Engineer: The target is a ferric uptake regulator family protein from Dyadobacter, possibly just one domain of it.

Target sequence: MSIEEQILLYFDENNLRRSSKKILVAKYLTAYQTEVAAETLWIMIRQKRMNISIASVYQALKWLVDLGYATKILKGRKTLYQIKETTPLSN

Starting design, a 94-residue minibinder: SLLREEVFAAMNEILEVINAQGLDEDVRERQLDIIFSLLYEAIEAESAEEKREIIEEAKEKVRKEVKNEDAREIILTYLDNLLGVVDEEEAAAQ

Predicted complex (target, then binder):
Amino acid sequence: MSIEEQILLYFDENNLRRSSKKILVAKYLTAYQTEVAAETLWIMIRQKRMNISIASVYQALKWLVDLGYATKILKGRKTLYQIKETTPLSN
Amino acid sequence: SLLREEVFAAMNEILEVINAQGLDEDVRERQLDIIFSLLYEAIEAESAEEKREIIEEAKEKVRKEVKNEDAREIILTYLDNLLGVVDEEEAAAQ
Repeated sequence: MSIEEQILLYFDENNLRRSSKKILVAKYLTAYQTEVAAETLWIMIRQKRMNISIASVYQALKWLVDLGYATKILKGRKTLYQIKETTPLSN
Repeated sequence: SLLREEVFAAMNEILEVINAQGLDEDVRERQLDIIFSLLYEAIEAESAEEKREIIEEAKEKVRKEVKNEDAREIILTYLDNLLGVVDEEEAAAQ
């Protein structure tokens, strides 16, 4: 199950309205596949002409970390984020 | 730039302070949108005077919007530190 599908299931199972901003941020974080700053992710999303504020990006990232979908990584004064999605082991 | 690095560090701290208030998600998002948009605008401003004006506007918005006294004081302290960074950046350019 992709991270996007897990998030949609989370909204459904908790009787919450879907957040397009949270889903969008999760998609871009997953596509990046390595650690990234919130600022860098925000710039990437803006380059696709998606209307999202930097605060919404920070909030979505915190939400993903709180739910266990992403990891917050501290490198000195920099805060980076990375998706935690694991591919099932295969032969 | 020095201001850019310090603003993003402050944004991470302000995020934690705002989120610790236990506000409804919509209220929390509004406060963060107000503060963060102004701080990013300050990074993009061309002159030290403009940067100061924008950060002072952010302080005014914090005073008006952040009701929790402890959170408000902490955020205002971060914003005051950023004003000091603007001064340092300006002095180094001369």

How does it sit on the target?

Analyst: The predictions give it no reliable placement. None of these binders has been made or tested, so every structure and outcome is computed. Each mutant builds on the best design so far, the reference, and is compared with it.

Engineer: Does leucine in place of binder Ile43 make it bind more or less avidly?

Analyst: About equally avidly, as predicted. This swap between similar hydrophobic residues in helix 2 leaves the placement unresolved, and the reference stands.

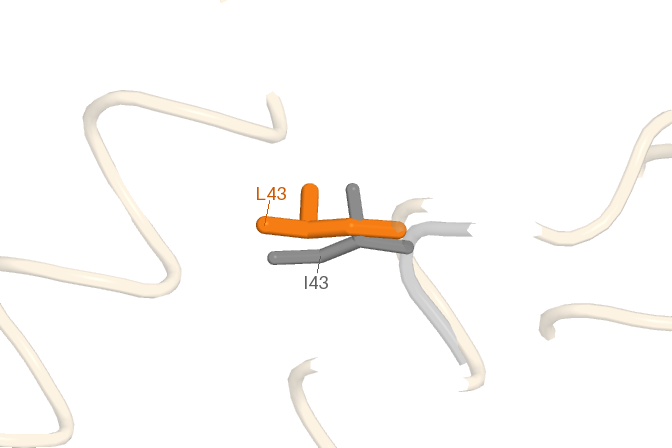
Leucine in place of Ile43, old side chain gray and new orange, with no target residues (blue elsewhere) near enough to draw. Only one of the repeated predictions is pictured each time, with dashes for its possible hydrogen bonds; the description keeps to bonds found in a majority of the models.

Engineer: Sort tryptophan in place of binder Tyr40: stronger, weaker or no change?

Analyst: Weaker in the prediction, so it is dropped. Neither ring at this helix 2 position gives a dependable pose, leaving no contacts to explain why.

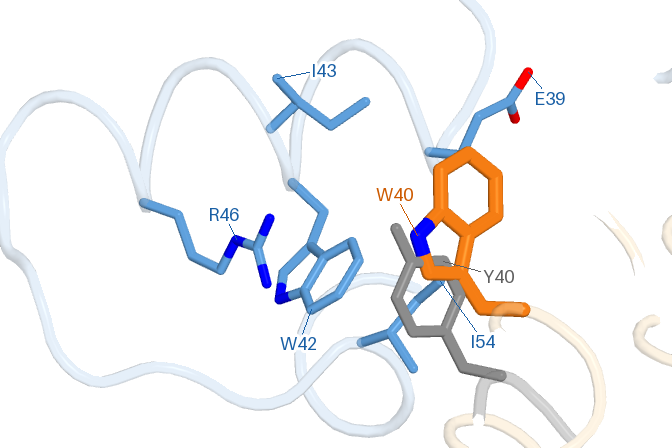
Tryptophan in place of Tyr40, with target Glu39, Trp42 and Arg46.

Engineer: Your verdict on valine in place of binder Ala9, with glutamate in place of Asp26?

Analyst: Predicted tighter, and both are kept. A pose now emerges, with Val9 in helix 1 resting against target Arg77, while Glu26 in helix 2 has no lasting partner. Valine may give arginine's long stem more to lean on, but the edits aren't separated.

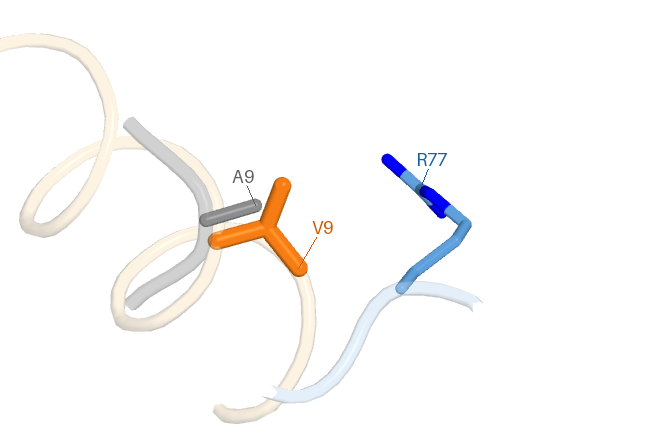
Valine in place of Ala9, with target Arg77.

Engineer: Is binding more or less avid with glutamine in place of binder Asn19 and proline in place of Asp24?

Analyst: More avid, computationally, making this the reference. Gln19 in helix 1 still touches target Lys62 but loses asparagine's hydrogen bond to target Gln59. Pro24 makes no steady contact, though it may stiffen its loop. Binder Glu16 gains a salt bridge to Lys62, and binder Glu29 a backbone hydrogen bond to Gln59. This mutant alone can't apportion the credit.

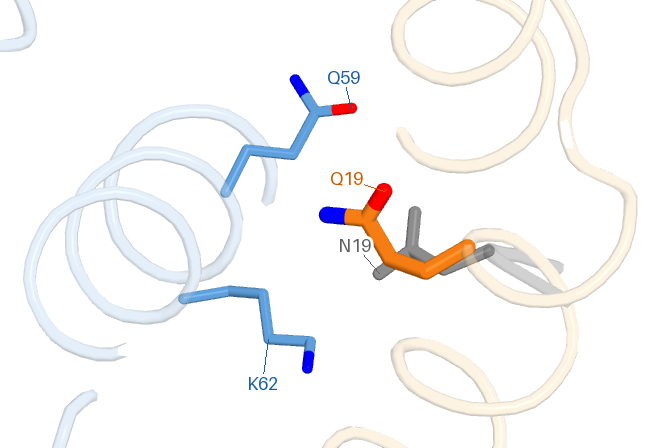
Glutamine in place of Asn19, with target Gln59 and Lys62.

Engineer: Which bin for isoleucine in place of binder Glu29, with valine in place of Leu32?

Analyst: A far weaker predicted binder, with no settled pose, so both are discarded. In the reference's helix 2, Glu29 forms a salt bridge with target Lys21 and hydrogen bonds with target Ser56 and Gln59, while Leu32 lies against Gln59. Isoleucine's side chain cannot make polar bonds and valine has less reach, so either could matter.

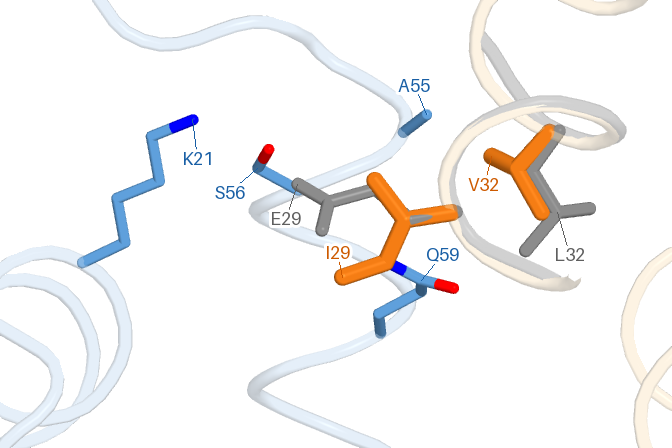
Isoleucine in place of Glu29 and valine in place of Leu32, overlaid on the earlier pose with target Lys21, Ala55, Ser56 and Gln59.

Engineer: Tighter, looser or the same with tyrosine in place of binder Glu29?

Analyst: Much looser, as modelled, and the reference stays. This edit alone unsettles the pose. A bulky ring probably fits poorly in the polar spot among target Lys21, Ser56 and Gln59.

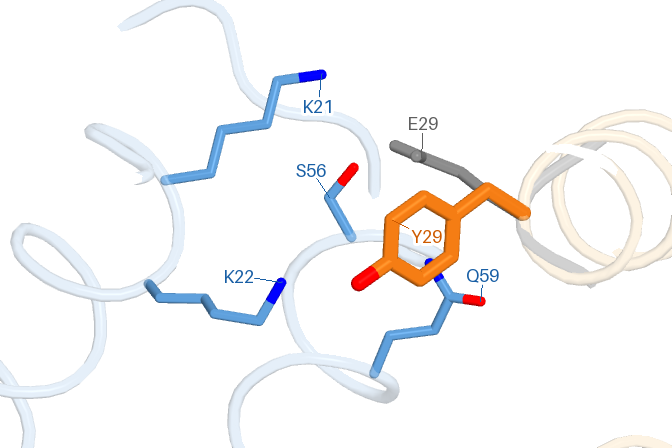
Tyrosine in place of Glu29, overlaid on the earlier pose with target Lys21, Ser56 and Gln59.

Engineer: More or less avid with valine in place of binder Ala10 and methionine in place of Leu32?

Analyst: Less avid by prediction, so neither is kept. Position 10 in helix 1 has no steady contact either way. Met32 touches target Ala55 as well as Gln59, and Gln59 trades its backbone hydrogen bond with binder Glu29 for a bond with binder Glu25. These shifts don't clearly explain the decline or implicate either edit.

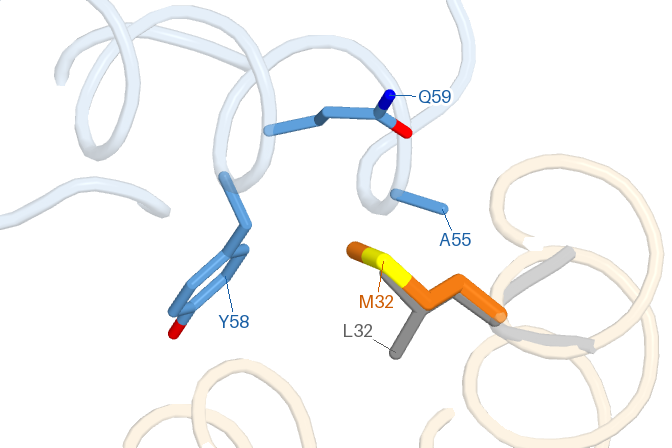
Methionine in place of Leu32, with target Ala55, Tyr58 and Gln59.

Engineer: How would you sort serine in place of binder Asp33?

Analyst: As a much weaker predicted binder, which we drop. Asp33 in helix 2 hydrogen-bonds to target Ser53, and with serine the placement becomes uncertain. Being shorter and uncharged, serine may be unable to hold that loop residue.

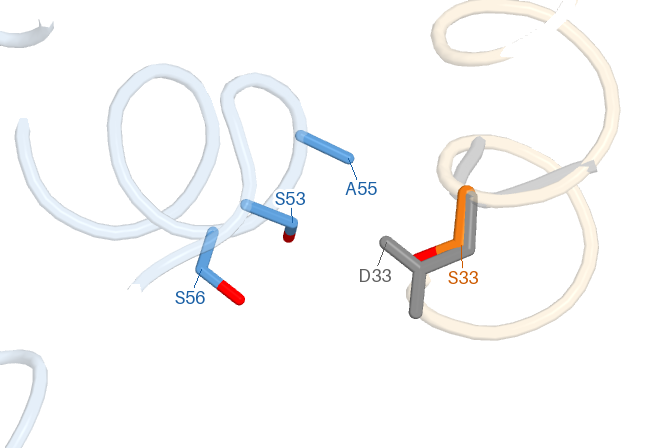
Serine in place of Asp33, with target Ser53, Ala55 and Ser56.

Engineer: What is the verdict on asparagine in place of binder Gln19?

Analyst: Tighter in the model, and it becomes the reference. Asn19 recovers its hydrogen bond to target Gln59 and still touches target Lys62, although binder Glu29 loses its backbone bond to Gln59. The shorter amide seems better positioned. This also points to Pro24 as the source of the earlier paired gain.

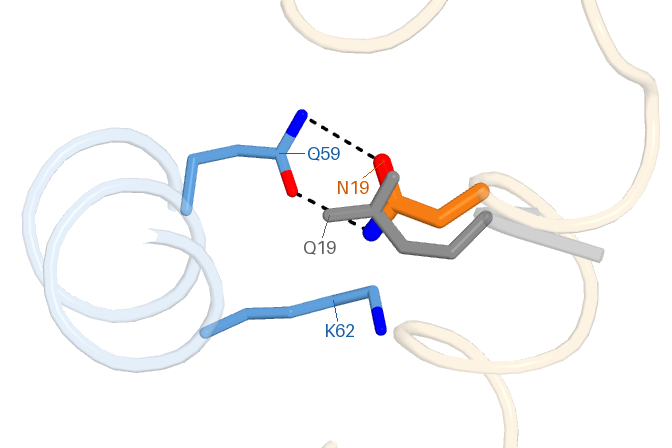
Asparagine in place of Gln19, with target Gln59 and Lys62.

Engineer: Does asparagine in place of binder Asp70 bind more or less avidly?

Analyst: About equally, the prediction says, so Asp70 stays. Neither residue at this helix 4 position engages the target steadily, which fits the charge mattering little.

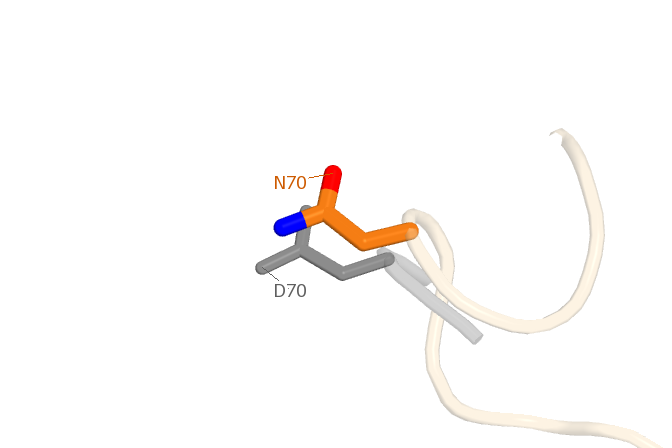
Asparagine in place of Asp70, with no target residue near enough to draw.

Engineer: Stronger, weaker or no change for glutamate in place of binder Leu32?

Analyst: Predicted far weaker, and not kept. Leucine's packing against target Gln59 gives way to an undefined pose. Burying a carboxylate where a hydrophobic side chain sat is probably costly.

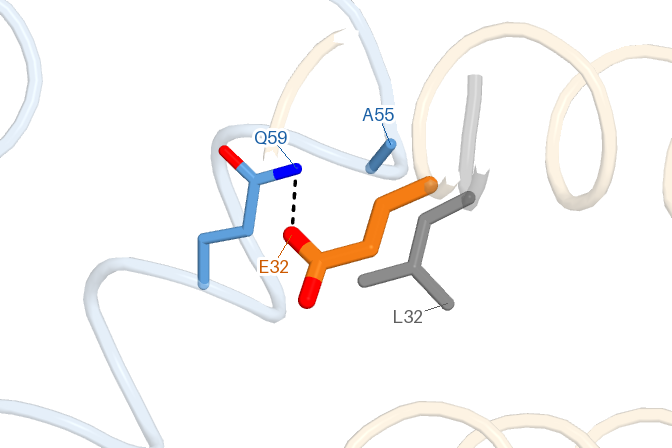
Glutamate in place of Leu32, with target Ala55 and Gln59.

Engineer: Give a verdict on lysine in place of binder Glu16.

Analyst: Far looser, as computed, so we keep glutamate. From helix 1, Glu16 forms salt bridges with target Lys62 and Lys72. The mutant has no reliable pose, plausibly because attraction to both turns into repulsion.

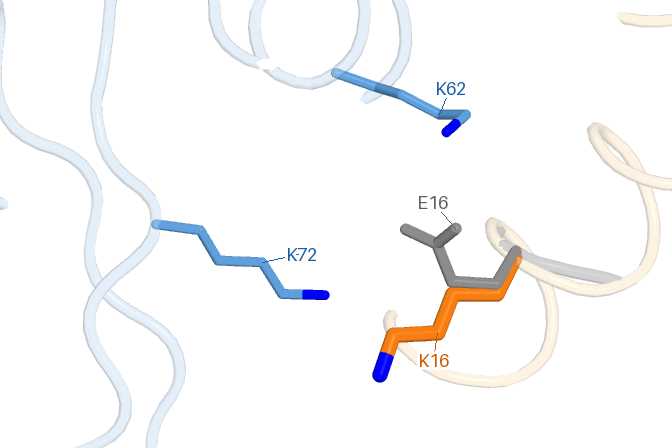
Lysine in place of Glu16, overlaid on the earlier pose with target Lys62 and Lys72.

Engineer: More or less avid with tryptophan in place of binder Glu25 and alanine in place of Tyr40?

Analyst: Much less avid in the prediction, and both are dropped. Trp25 in helix 2 lies against target Lys22, Gln59 and Trp63, and binder Glu29 gains packing on Gln59. But Glu25's salt bridge to Lys22 disappears, as does Tyr40's contact with target Trp42. The new packing apparently cannot compensate, though which loss matters more is unresolved.

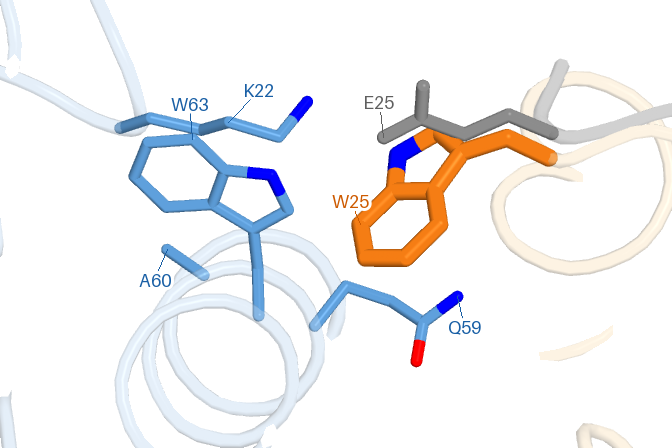
Tryptophan in place of Glu25, with target Lys22, Gln59 and Trp63.

Engineer: Which bin takes alanine in place of binder Arg28?

Analyst: Stronger predicted binder, and it is carried forward. Both residues at this helix 2 position only graze target Gln59, but binder Glu29 now nestles against it. Removing a long, positive side chain near a lysine-rich surface may let the helix settle, though the contacts say little.

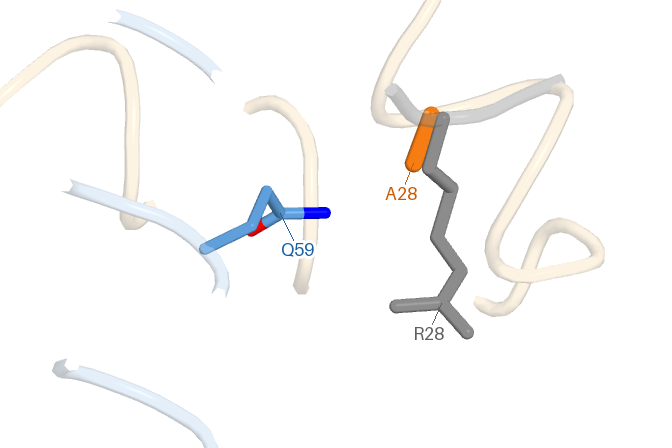
Alanine in place of Arg28, with target Gln59.

Engineer: Tighter, looser or the same with asparagine in place of binder Phe8 and leucine in place of Asp33?

Analyst: Modelled as far looser, with no trustworthy pose, so neither stays. In the reference, Phe8 in helix 1 rests on target Glu39, while Asp33 bonds to target Ser53 and touches Ala55. The mutant removes both a ring and a hydrogen-bond acceptor. The serine result makes position 33 suspect without clearing position 8.

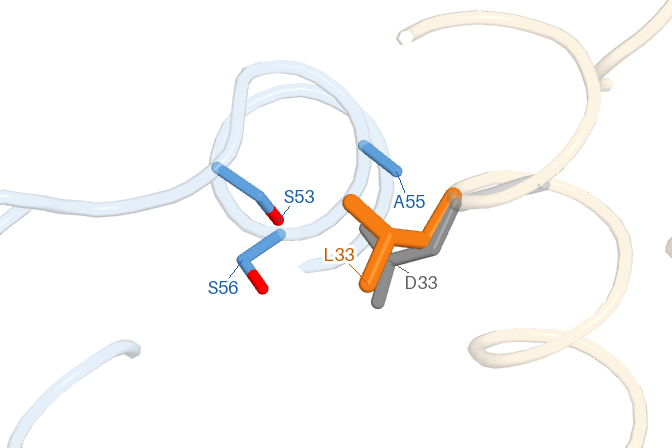
Leucine in place of Asp33, overlaid on the earlier pose with target Ser53, Ala55 and Ser56.

Engineer: Does leucine in place of binder Asn19 bind more or less avidly?

Analyst: Far less avidly, by prediction, so asparagine remains. Leucine cannot form the side-chain hydrogen bond and only brushes target Gln59 and Lys62. Binder Leu15 and Glu16 gain contacts with those two, while binder Glu29 and Asp33 lose packing on target Ser56 and Ala55, respectively. Position 19 seems to need a polar amide.

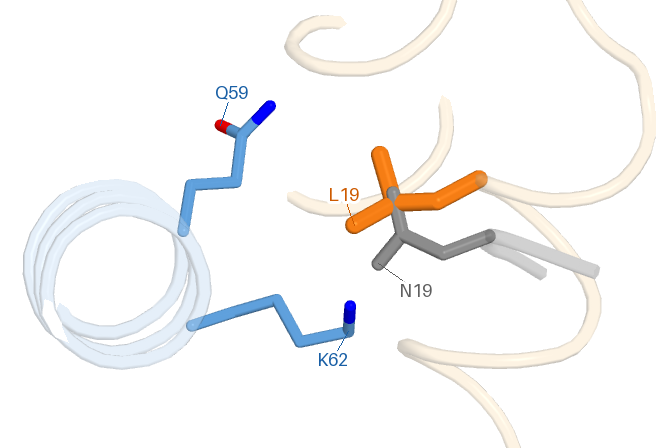
Leucine in place of Asn19, with target Gln59 and Lys62.

Engineer: Sort lysine in place of binder Glu6.

Analyst: A weaker binder in the model, so it is set aside. Glu6 in helix 1 forms a salt bridge with target Arg77. Lysine puts a positive charge beside that arginine instead, and the two probably repel.

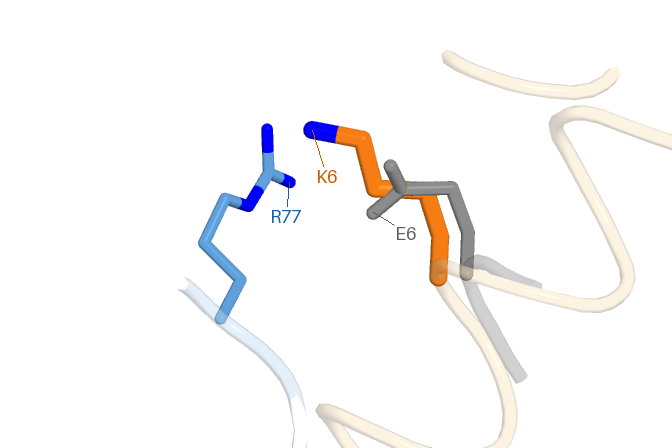
Lysine in place of Glu6, with target Arg77.

Engineer: Your verdict on aspartate in place of binder Asn12?

Analyst: Predicted tighter, giving a new reference. Asn12 in helix 1 touches target Thr79 and hydrogen-bonds to target Tyr81, whereas Asp12 bonds to Thr79. Binder Arg4 gains a salt bridge to target Glu39, and binder Tyr40 now bonds to and rests on Glu39, while binder Asp33 leaves target Ala55. The carboxylate may be a better acceptor and help reseat the binder.

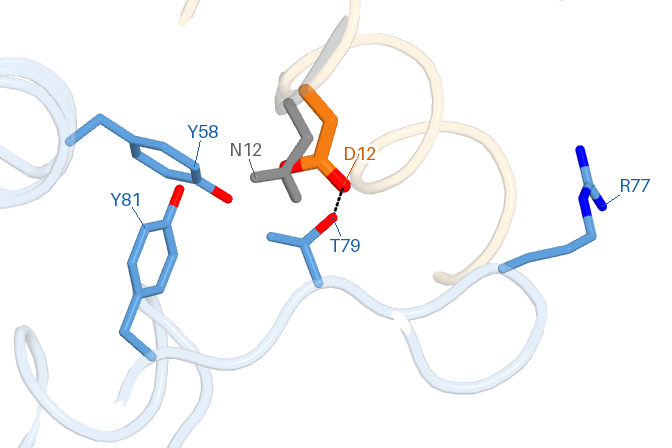
Aspartate in place of Asn12, with target Tyr58, Arg77, Thr79 and Tyr81.

Engineer: More or less avid with asparagine in place of binder Glu29?

Analyst: About equally avid, as computed, so Glu29 stays. Asn29 hydrogen-bonds to target Gln59 but gives up target Lys21 and Ser56, and binder Met11 loses contact with target Ile54. The salt bridge therefore looks dispensable if a compact polar side chain takes over.

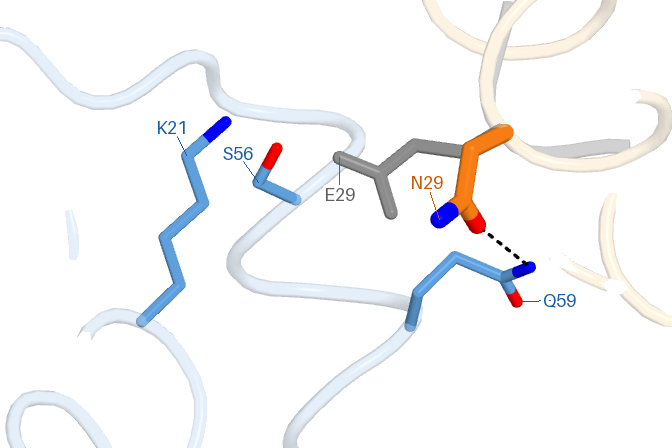
Asparagine in place of Glu29, with target Lys21, Ser56 and Gln59.

Engineer: Which design is best overall?

Analyst: The one carrying Val9, Asp12, Pro24, Glu26 and Ala28. It is predicted to bind far better than the start, with a confidently modelled interface.

Its sequence: SLLREEVFVAMDEILEVINAQGLPEEVAERQLDIIFSLLYEAIEAESAEEKREIIEEAKEKVRKEVKNEDAREIILTYLDNLLGVVDEEEAAAQ

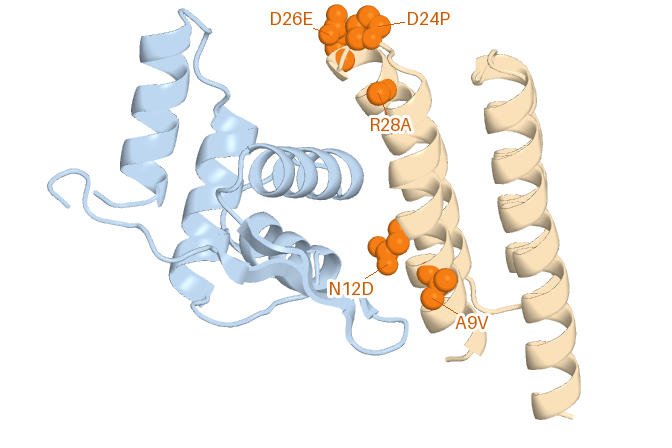
The final complex, target pale blue and binder pale orange, with side chains that differ from the start as orange spheres.

Engineer: What does this target want from a binder?

Analyst: The predictions favor two helices with acids facing its positive residues: binder Glu6 at target Arg77, Glu16 at Lys72 and, less firmly established, Glu25 at Lys22. Binder Asp12 and Asn19 supply short hydrogen-bonding groups for target Thr79 and Gln59. Position 29 accepts glutamate or asparagine, and Asp33 is worth keeping, although it has no steady contact in the final model.

For packing, binder Met11, Leu15 and Phe36 cover the patch around target Tyr58, though they were never varied. Binder Leu32 meets target Gln59, Val9 meets Arg77, Tyr40 meets Trp42, and Phe8 joins Arg4 and Tyr40 at Glu39. Proline at binder position 24 and alanine at 28 are favored too.

The predictions argue against lysine at binder positions 6 or 16, leucine at 19, tyrosine at 29, glutamate at 32 and serine at 33.